Side-chain changes in an antibody Fv modelled against a receiver domain protein

The target was the cyclic-phosphate processing Receiver domain-containing protein from Campylobacterales, with the sequence: MRCMEWKLYLDDIRTPKDPTFVISRTVKDAQNLILTCGVPMFISFDHDLGMDNTLKVHPSGYDFAKWLVEMDMDGIISIPKNFTFIVHSANPVGAENIRIYLHTYMEFKYNEVKAQ

The starting Fv, with its heavy chain (HC) and light chain (LC) each numbered sequentially, was: VH: DVQLQESGPSLVKPSQTLSLTCSVTGDFGKRRSLSWIRKFPGNRLEYMGYVFHDGRAYYNPSLKSRISITRDTSKNQYYLDLNSVTTEDTATYYCANARLHYWGQGTLVTVSA VL: DIVLTQSPATLSVTPGNSVSLSCRASQSFIYFIHWYQQKSHESPRLLIKYGSTLQSGIPSRFSGSGSGTDFTLSINSVETEDFGMYFCQQRFFFLSTFGGGTKLEIK

This is the structural model for those sequences.
């Protein structure tokens, strides 16, 4: 199944000004979209995505970043070479974790190929 | 459900090439990566390397000159070749997915004259 | 290169007592610790990923903790089925290193 090129905004509350974003309110919803339509060309991450009814913290944007990498490693999804992202979270530790993890992975994946 | 199964000889002579096959059933999907791990008699685990779904491979530097990991996507099979073996290569060999949560049952390979 | 040091090499415990197994990494940057159990004649089984995330089907008496370079696997009230080898693993994507293991045995 193929979908058009798309952009994802992950945030439990906020809505971006750019109306071309597809919005996901939870990590699970974002995961389902990606499994159906492929990896978007661009993601804007929040880190803190609220709590469930049992006062447990919902999976974070960092958990989602880890999931993206794990699924790409297993070959279930394919993160495109021109994939880019930003982190719009006010959580400085969470935002830095997402940035370092994804930037390091993309360098590992595509710089190893180009270093041939 | 996913299953991984190692196969190959259980005895290899020194200086020969150890060749093993990992057969995958239950289909991971079309684009899978696979790792090889071995366990020595002293219960030490060594990550040997992987092959990525596009055919690229990474090898543990300690093995780089002797190891080859390849795949045949049409057969859902992955291969380990280890050249110039010695008795120190006696181990149980496992294949596993890249995340190392699906493991084969392992195959003991003894290197002996 | 990452070096993982597990201690003790062997840990003898009477069932019902609690234990802690140590894993020390030589580096801490963006590497994650995962814990595996391997019983005799079985394949390794993933217990804990990312330091503390208990895997489905693993009893709640297992827990993982730690940060930086020092990590711990804890087993509350050890049961006879828990005896065997325990390995920590640190991964940098596909690059994986295992610790030397801790043998948990009855005594």
């Amino acid at each position: 199944m193929r979908c058009m090129e798309w952009k994802l905004y992950l945030d439990d509350i906020r809505t971006p000004k750019d109306p071309t974003f597809v919005i996901s309110r939870t990590v699970k919803d974002a995961q389902n979209l990606i499994l159906t339509c492929g990896v978007p060309m661009f993601i804007s991450f929040d880190h803190d995505l609220g709590m469930d009814n049992t006062l447990k913290v919902h999976p974070s944007g960092y958990d989602f970043a880890k999931w993206l990498v794990e699924m790409d490693m297993d070959g279930i999804i394919s993160i495109p070479k021109n994939f880019t992202f930003i982190v719009h979270s006010a959580n400085p530790v969470g935002a830095e974790n997402i940035r370092i993890y994804l930037h390091t992975y993309m360098e590992f994946k595509y710089n190893e190929v180009k270093a041939q | 459900d996913v299953q991984l199964q190692e196969s190959g000889p259980s005895l290899v002579k020194p200086s020969q090439t150890l060749s093993l096959t990992c057969s995958v059933t239950g289909d991971f999907g079309k684009r899978r990566s696979l790792s090889w791990i071995r366990k020595f008699p002293g219960n030490r685990l060594e990550y040997m390397g992987y092959v990525f779904h596009d055919g690229r491979a990474y090898y543990n530097p300690s093995l780089k000159s002797r190891i080859s990991i390849t795949r045949d996507t049409s057969k859902n099979q992955y291969y380990l070749d280890l050249n110039s073996v010695t008795t120190e290569d006696t181990a149980t060999y496992y294949c596993a997915n890249a995340r190392l949560h699906y493991w084969g049952q392992g195959t003991l390979v003894t290197v002996s004259a | 290169d990452i070096v993982l040091t597990q201690s003790p090499a062997t840990l003898s415990v009477t069932p019902g007592n609690s234990v802690s197994l140590s894993c020390r990494a030589s580096q801490s940057f963006i590497y994650f610790i995962h814990w595996y159990q391997q019983k005799s004649h079985e394949s390794p089984r993933l217990l804990i990923k990312y330091g503390s995330t208990l895997q489905s089907g693993i009893p709640s008496r297992f827990s993982g903790s730690g940060s930086g370079t020092d990590f711990t696997l804890s087993i509350n009230s050890v049961e006879t089925e828990d005896f065997g080898m325990y390995f920590c693993q640190q991964r940098f994507f596909f690059l994986s290193t295992f610790g030397g293991g801790t043998k948990l045995e009855i005594k």

All structures and binding changes described here were predicted by computation, and none was observed experimentally.

The first variant carried LC F93M, in CDR-L3, where the phenylalanine lay against the target's helical residues V69, M73, Y101, T104, Y105 and F108. Its predicted affinity was lower than that of the starting design, which remained the incumbent. The variant could not be placed reliably on the target. A flexible methionine probably could not replace the broad, rigid ring on this hydrophobic patch.

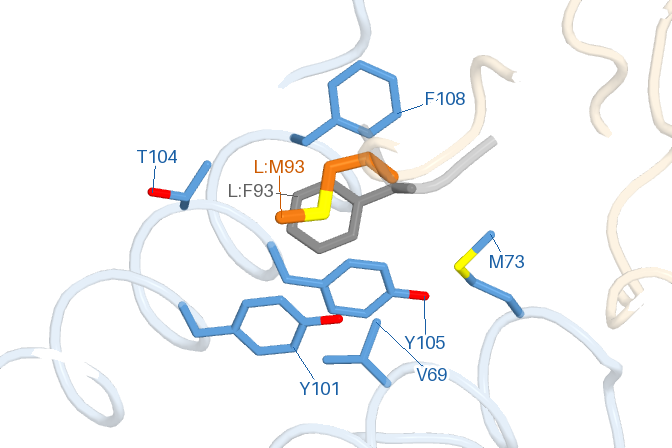
LC F93M, with the old side chain in gray, the new one in orange and target V69, M73, Y101, T104, Y105 and F108 in blue. In every panel, a dashed line is a polar contact in that particular model; the text follows the consensus of the predictions, so the two can differ.

LC F32W enlarged a CDR-L1 ring that rested on target Y62 and Y101. When it was introduced, the modelled complex was about as tight as before, and the incumbent stood. The tryptophan only grazed the two tyrosines, so its extra surface apparently went unused.

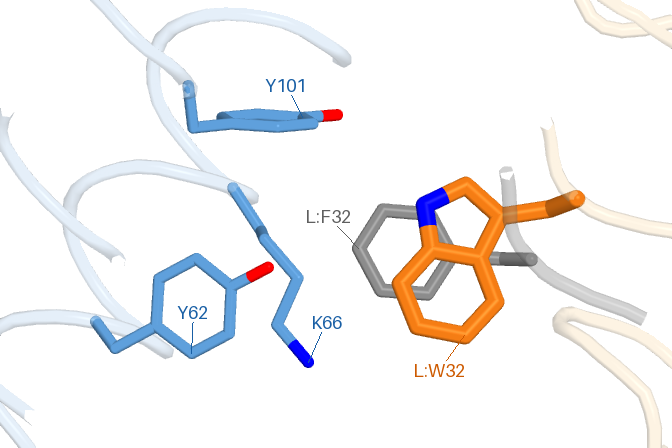
LC F32W with target Y62, K66 and Y101.

HC Y58R replaced a CDR-H2 tyrosine that had no stable contact with the target. With this change, binding was expected to be better, and the variant became the incumbent. The arginine hydrogen-bonded to the backbone of target F108, although HC R56 lost its packing on target V113. The long side chain probably brought a donor within reach of a carbonyl that tyrosine had missed.

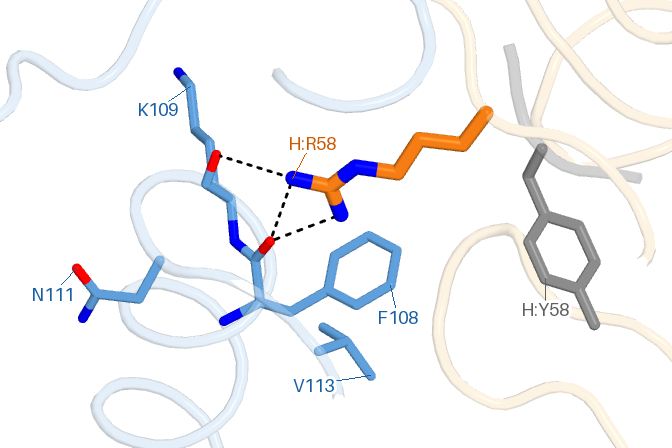
HC Y58R with target F108, K109, N111 and V113.

HC S33P and HC R56Q were made together. In CDR-H1, HC S33 had hydrogen-bonded to the backbone of target M73 and touched D74, while in CDR-H2, HC R56 had bonded to the backbone of target K109. The prediction was a worse binder, and both changes were dropped. The proline merely brushed target M73, D74 and G75, and the glutamine target K114. Proline has no hydrogen-bond donor and glutamine is shorter than arginine, so either lost bond could have been responsible.

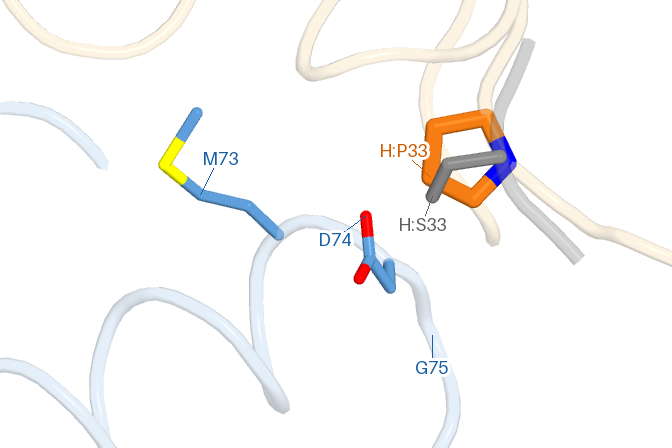
HC S33P with target M73, D74 and G75.

HC A98M lengthened a CDR-H3 residue that touched target M73. Predicted binding was essentially unaffected, and the alanine stayed. The methionine packed on target M73 and D74, and its backbone bonded to D74. However, HC R99 lost its salt bridge to target E70 and LC F93 its contact with target M73, which may have cancelled the gain.

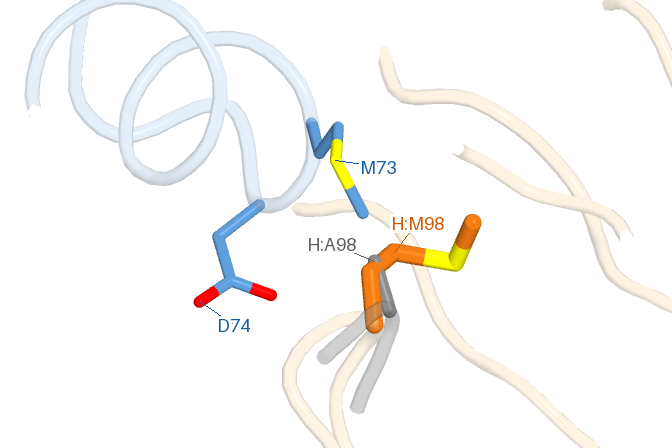
HC A98M with target M73 and D74.

The next variant combined HC Y50S, at a CDR-H2 tyrosine that grazed target F108, with LC F93L, at the ring covering the hydrophobic patch. Its computed affinity was lower than the incumbent's, and it was set aside. The pose shifted, the serine made no lasting contact, and the leucine held target Y101, T104 and Y105 but not V69, M73 or F108. Poorer coverage of the patch was a plausible cause, though the two changes were not separated.

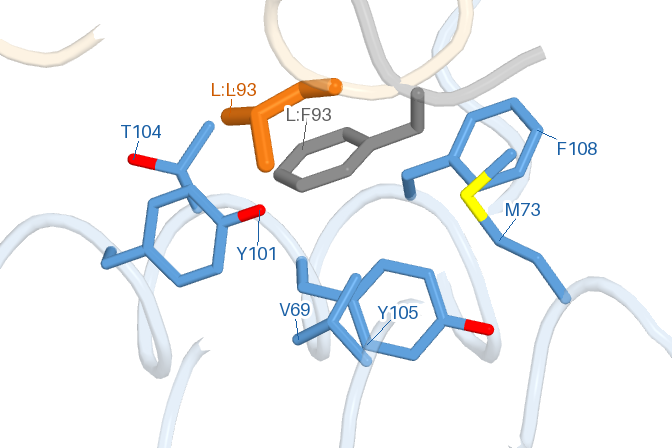
LC F93L with target V69, M73, Y101, T104, Y105 and F108.

LC F93W placed a larger ring on the same patch, which ran from target V69 and M73 to F108. On its introduction the modelled complex was weaker, and phenylalanine was retained. The tryptophan kept the old contacts except target M73, but LC F92 left target F108, LC F94 left target M73, and HC N97 lost a hydrogen bond to target D74. The indole probably disturbed its neighbours. With the methionine and leucine results, this suggested a site sensitive to both size and shape.

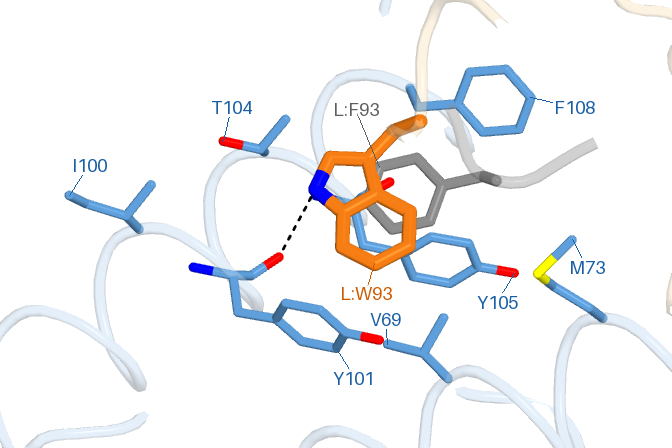
LC F93W with target V69, M73, Y101, T104, Y105 and F108.

HC R99T shortened a CDR-H3 residue that packed on target E70 and D74 and formed salt bridges with both. With it, predicted binding was better, and the variant became the incumbent. The threonine still touched both acids and hydrogen-bonded to D74 through its side chain and backbone. In a shifted pose, HC Y50 bonded to the backbone of target M73 and joined HC F52 on target F108, while LC F92 left target T104 and F108. A compact polar residue may have let the heavy chain seat better, outweighing two exposed salt bridges.

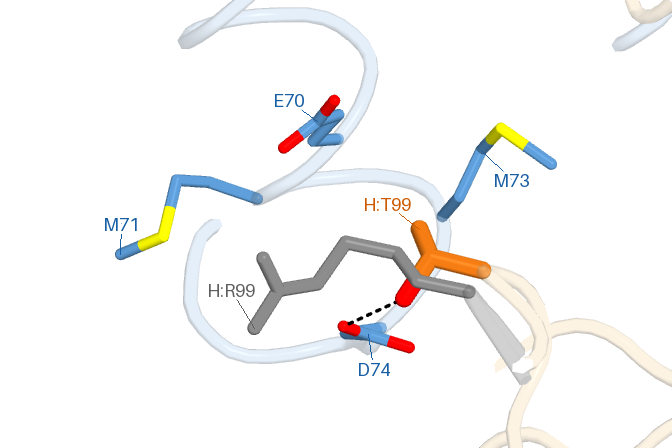
HC R99T with target E70, M71, M73 and D74.

HC H53W was paired with LC Y50S. The CDR-H2 histidine had rested on target loop residues G75 and S78, and the CDR-L2 tyrosine had packed on target K66 and E70, hydrogen-bonding to the latter. The result was a worse predicted binder, and neither change was kept. The pose moved, the tryptophan lay on target K109, and the serine had no steady partner. HC S33 and HC Y50 also lost their bonds to the backbone of target M73. Either the added bulk or the missing tyrosine could have unseated the binder.

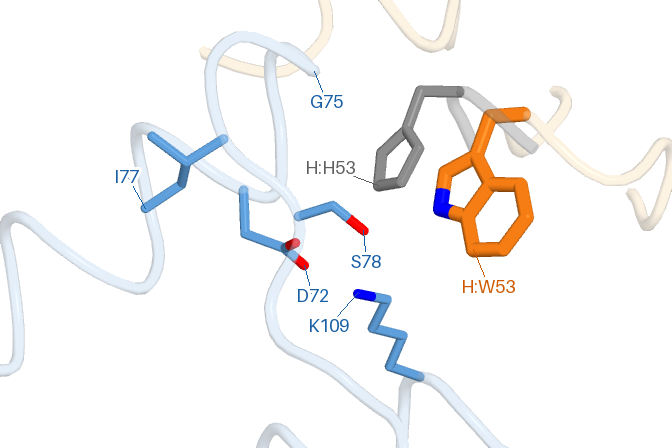
HC H53W with target D72, G75, I77, S78 and K109.

HC T99K and LC Y50W replaced the threonine bonded to target D74 and the tyrosine bonded to target E70. Predicted binding suffered greatly, and the incumbent stood. The lysine formed a salt bridge with D74 and the tryptophan still packed on target K66 and E70, but the hydrogen bonds of both old residues were gone. A new salt bridge from LC R91 to target E70 did not rescue the variant. These acids seemed to favor well-placed hydroxyls over added charge, although the loss could not be assigned to one change.

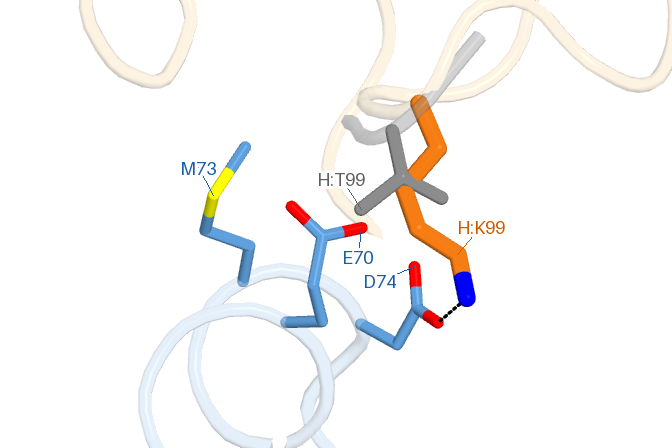
HC T99K with target E70, M73 and D74.

HC H53F replaced the histidine lying on target G75 and S78. The variant's computed affinity was about the same as the incumbent's, and it was not adopted. The phenylalanine found no stable contact. As the pose shifted, HC Y50 and HC F52 left target F108, while HC R31 bonded to target S78 and HC R58 formed a salt bridge with target E112, perhaps in compensation.

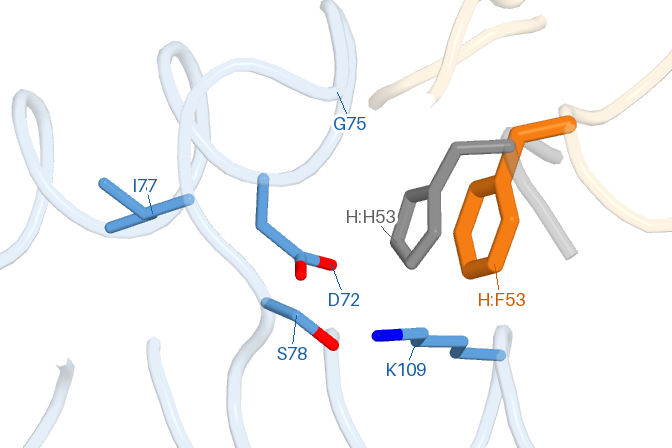
HC H53F with target D72, G75, I77, S78 and K109.

LC F94Y added a hydroxyl to a CDR-L3 ring that, in the incumbent's pose, covered target V69, M73, Y101, T104, Y105 and F108. When it was introduced, the modelled complex was little different, and the incumbent stayed. The tyrosine touched only target M73 and F108, but in the altered pose LC F92 reached target T104 and LC R91 paired with target E70. Neighbouring residues apparently made up the difference.

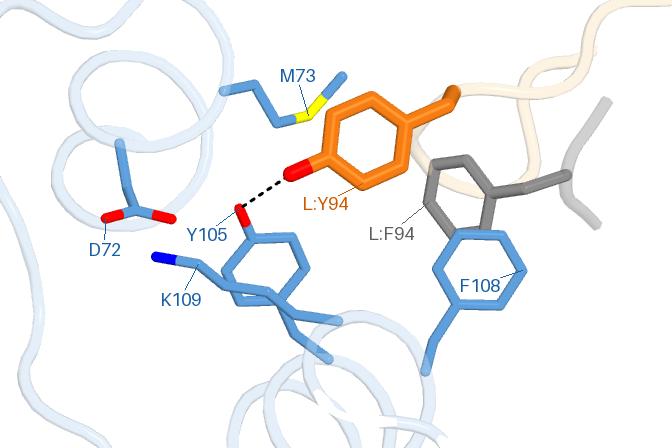
LC F94Y with target M73, Y105 and F108, the old binder superimposed on the new pose.

HC F52L and LC F92Y altered a CDR-H2 ring on target F108 and K109 and a CDR-L3 ring on target I100 and Y101. Binding was expected to be comparable, and the pair was not carried forward. The leucine had no steady contact, but the pose shifted, placing the tyrosine on target T104 and F108 and LC F93 on target V69 and Y101. Light-chain packing may have replaced what the heavy chain lost.

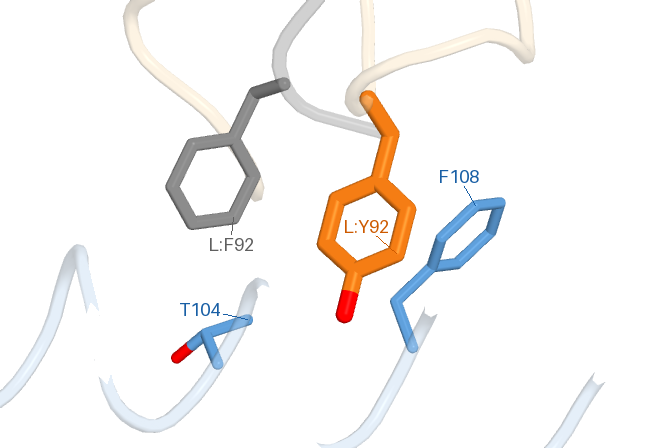
LC F92Y with target T104 and F108, the old binder superimposed on the new pose.

LC K49R exchanged a framework lysine that formed a salt bridge with target E70. The prediction was no real change in binding, and the lysine was kept. The arginine did not engage the target consistently, which suggested that this bridge contributed little.

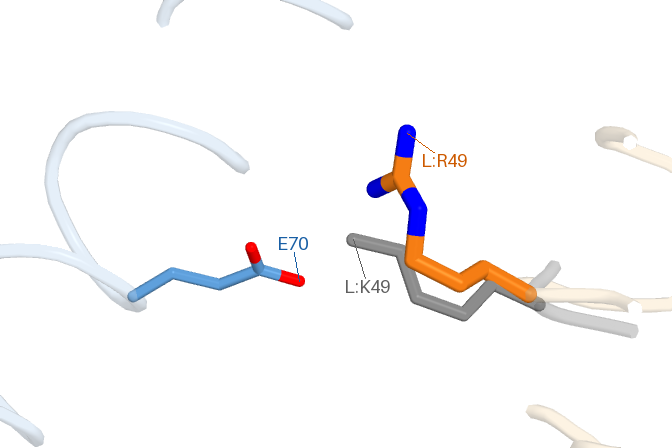
LC K49R with target E70.

HC F52M and LC F32Y changed rings that lay on target F108 and K109 and on target Y101, respectively. Modelled binding was largely unaffected, and the incumbent stood. The methionine only skimmed K109 and the tyrosine had no lasting contact, while HC S33 gained packing on target D74 and HC T99 on target M73. Neither phenylalanine appeared essential.

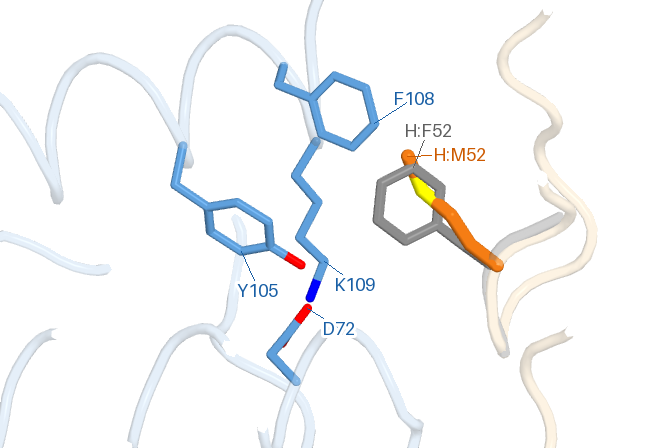
HC F52M with target D72, Y105, F108 and K109.

HC H53L put an aliphatic residue in place of the histidine on target G75 and S78. Its predicted affinity was about equal to the incumbent's, and histidine was retained. The pose shifted and the leucine scarcely reached G75. As with phenylalanine, losing the histidine's loop contacts seemed to cost little.

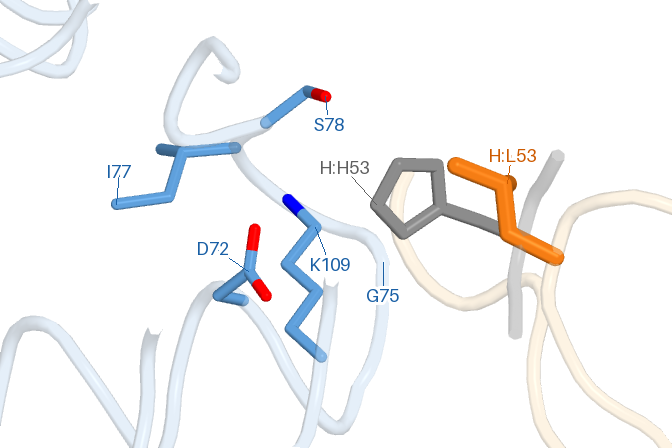
HC H53L with target D72, G75, I77, S78 and K109.

HC A98M was then combined with LC T53Q. The alanine had touched target M73 and bonded through its backbone to target D74, whereas the CDR-L2 threonine had no stable contact. With both introduced, the modelled complex was tighter, and the variant became the incumbent. The methionine kept the backbone bond and packed on both M73 and D74. In a shifted pose, HC S33 gained a backbone-to-backbone bond with target D74, but the glutamine found no steady partner. Closer enclosure of M73 and D74 may have helped. However, HC A98M alone had been neutral before HC R99T was present, so the gain could not be credited to one change.

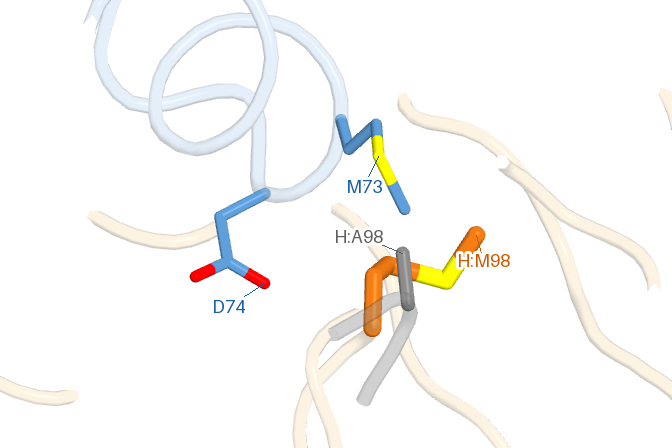
HC A98M with target M73 and D74.

This variant was the best overall. It carried HC Y58R, HC A98M, HC R99T and LC T53Q, had a confidently modelled interface, and was predicted to bind far better than the starting design. Its sequence was: VH: DVQLQESGPSLVKPSQTLSLTCSVTGDFGKRRSLSWIRKFPGNRLEYMGYVFHDGRARYNPSLKSRISITRDTSKNQYYLDLNSVTTEDTATYYCANMTLHYWGQGTLVTVSA VL: DIVLTQSPATLSVTPGNSVSLSCRASQSFIYFIHWYQQKSHESPRLLIKYGSQLQSGIPSRFSGSGSGTDFTLSINSVETEDFGMYFCQQRFFFLSTFGGGTKLEIK

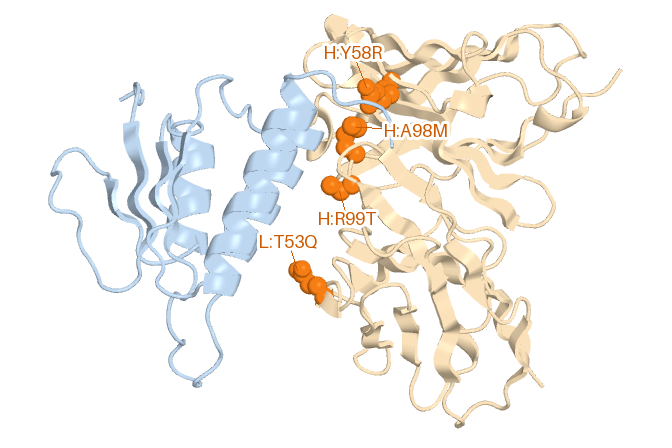
The final complex, with the target in pale blue, the binder in pale orange and the side chains that differ from the start as orange spheres.

Taken together, the predictions favored aromatic coverage of the target's helical patch of V69, M73, Y101, T104, Y105 and F108. LC F92, F93, F94 and L95 supplied it, with phenylalanine preferred at LC 93 and tyrosine tolerated at LC 92 and 94. Around target M73 and D74, they favored hydrogen bonding and close packing from HC R31, R32, S33, N97 and M98, with a small polar residue at HC 99. Target K66 and E70 were met by the ring and hydroxyl of LC Y50. Arginines at HC 56 and 58 could reach the target backbone at K109 and F108, although the HC R58 bond did not persist in the final model.

The predictions argued against methionine or tryptophan at LC 93 and against long basic residues at HC 99, despite the nearby acids. Leucine at LC 93, proline at HC 33, glutamine at HC 56, serine at HC 50, tryptophan at HC 53 and replacements of LC Y50 appeared only in paired variants with weaker predicted binding, so they warranted caution. The other substitutions at HC 52, HC 53, LC 32 and LC 49 were tolerated but offered no predicted gain.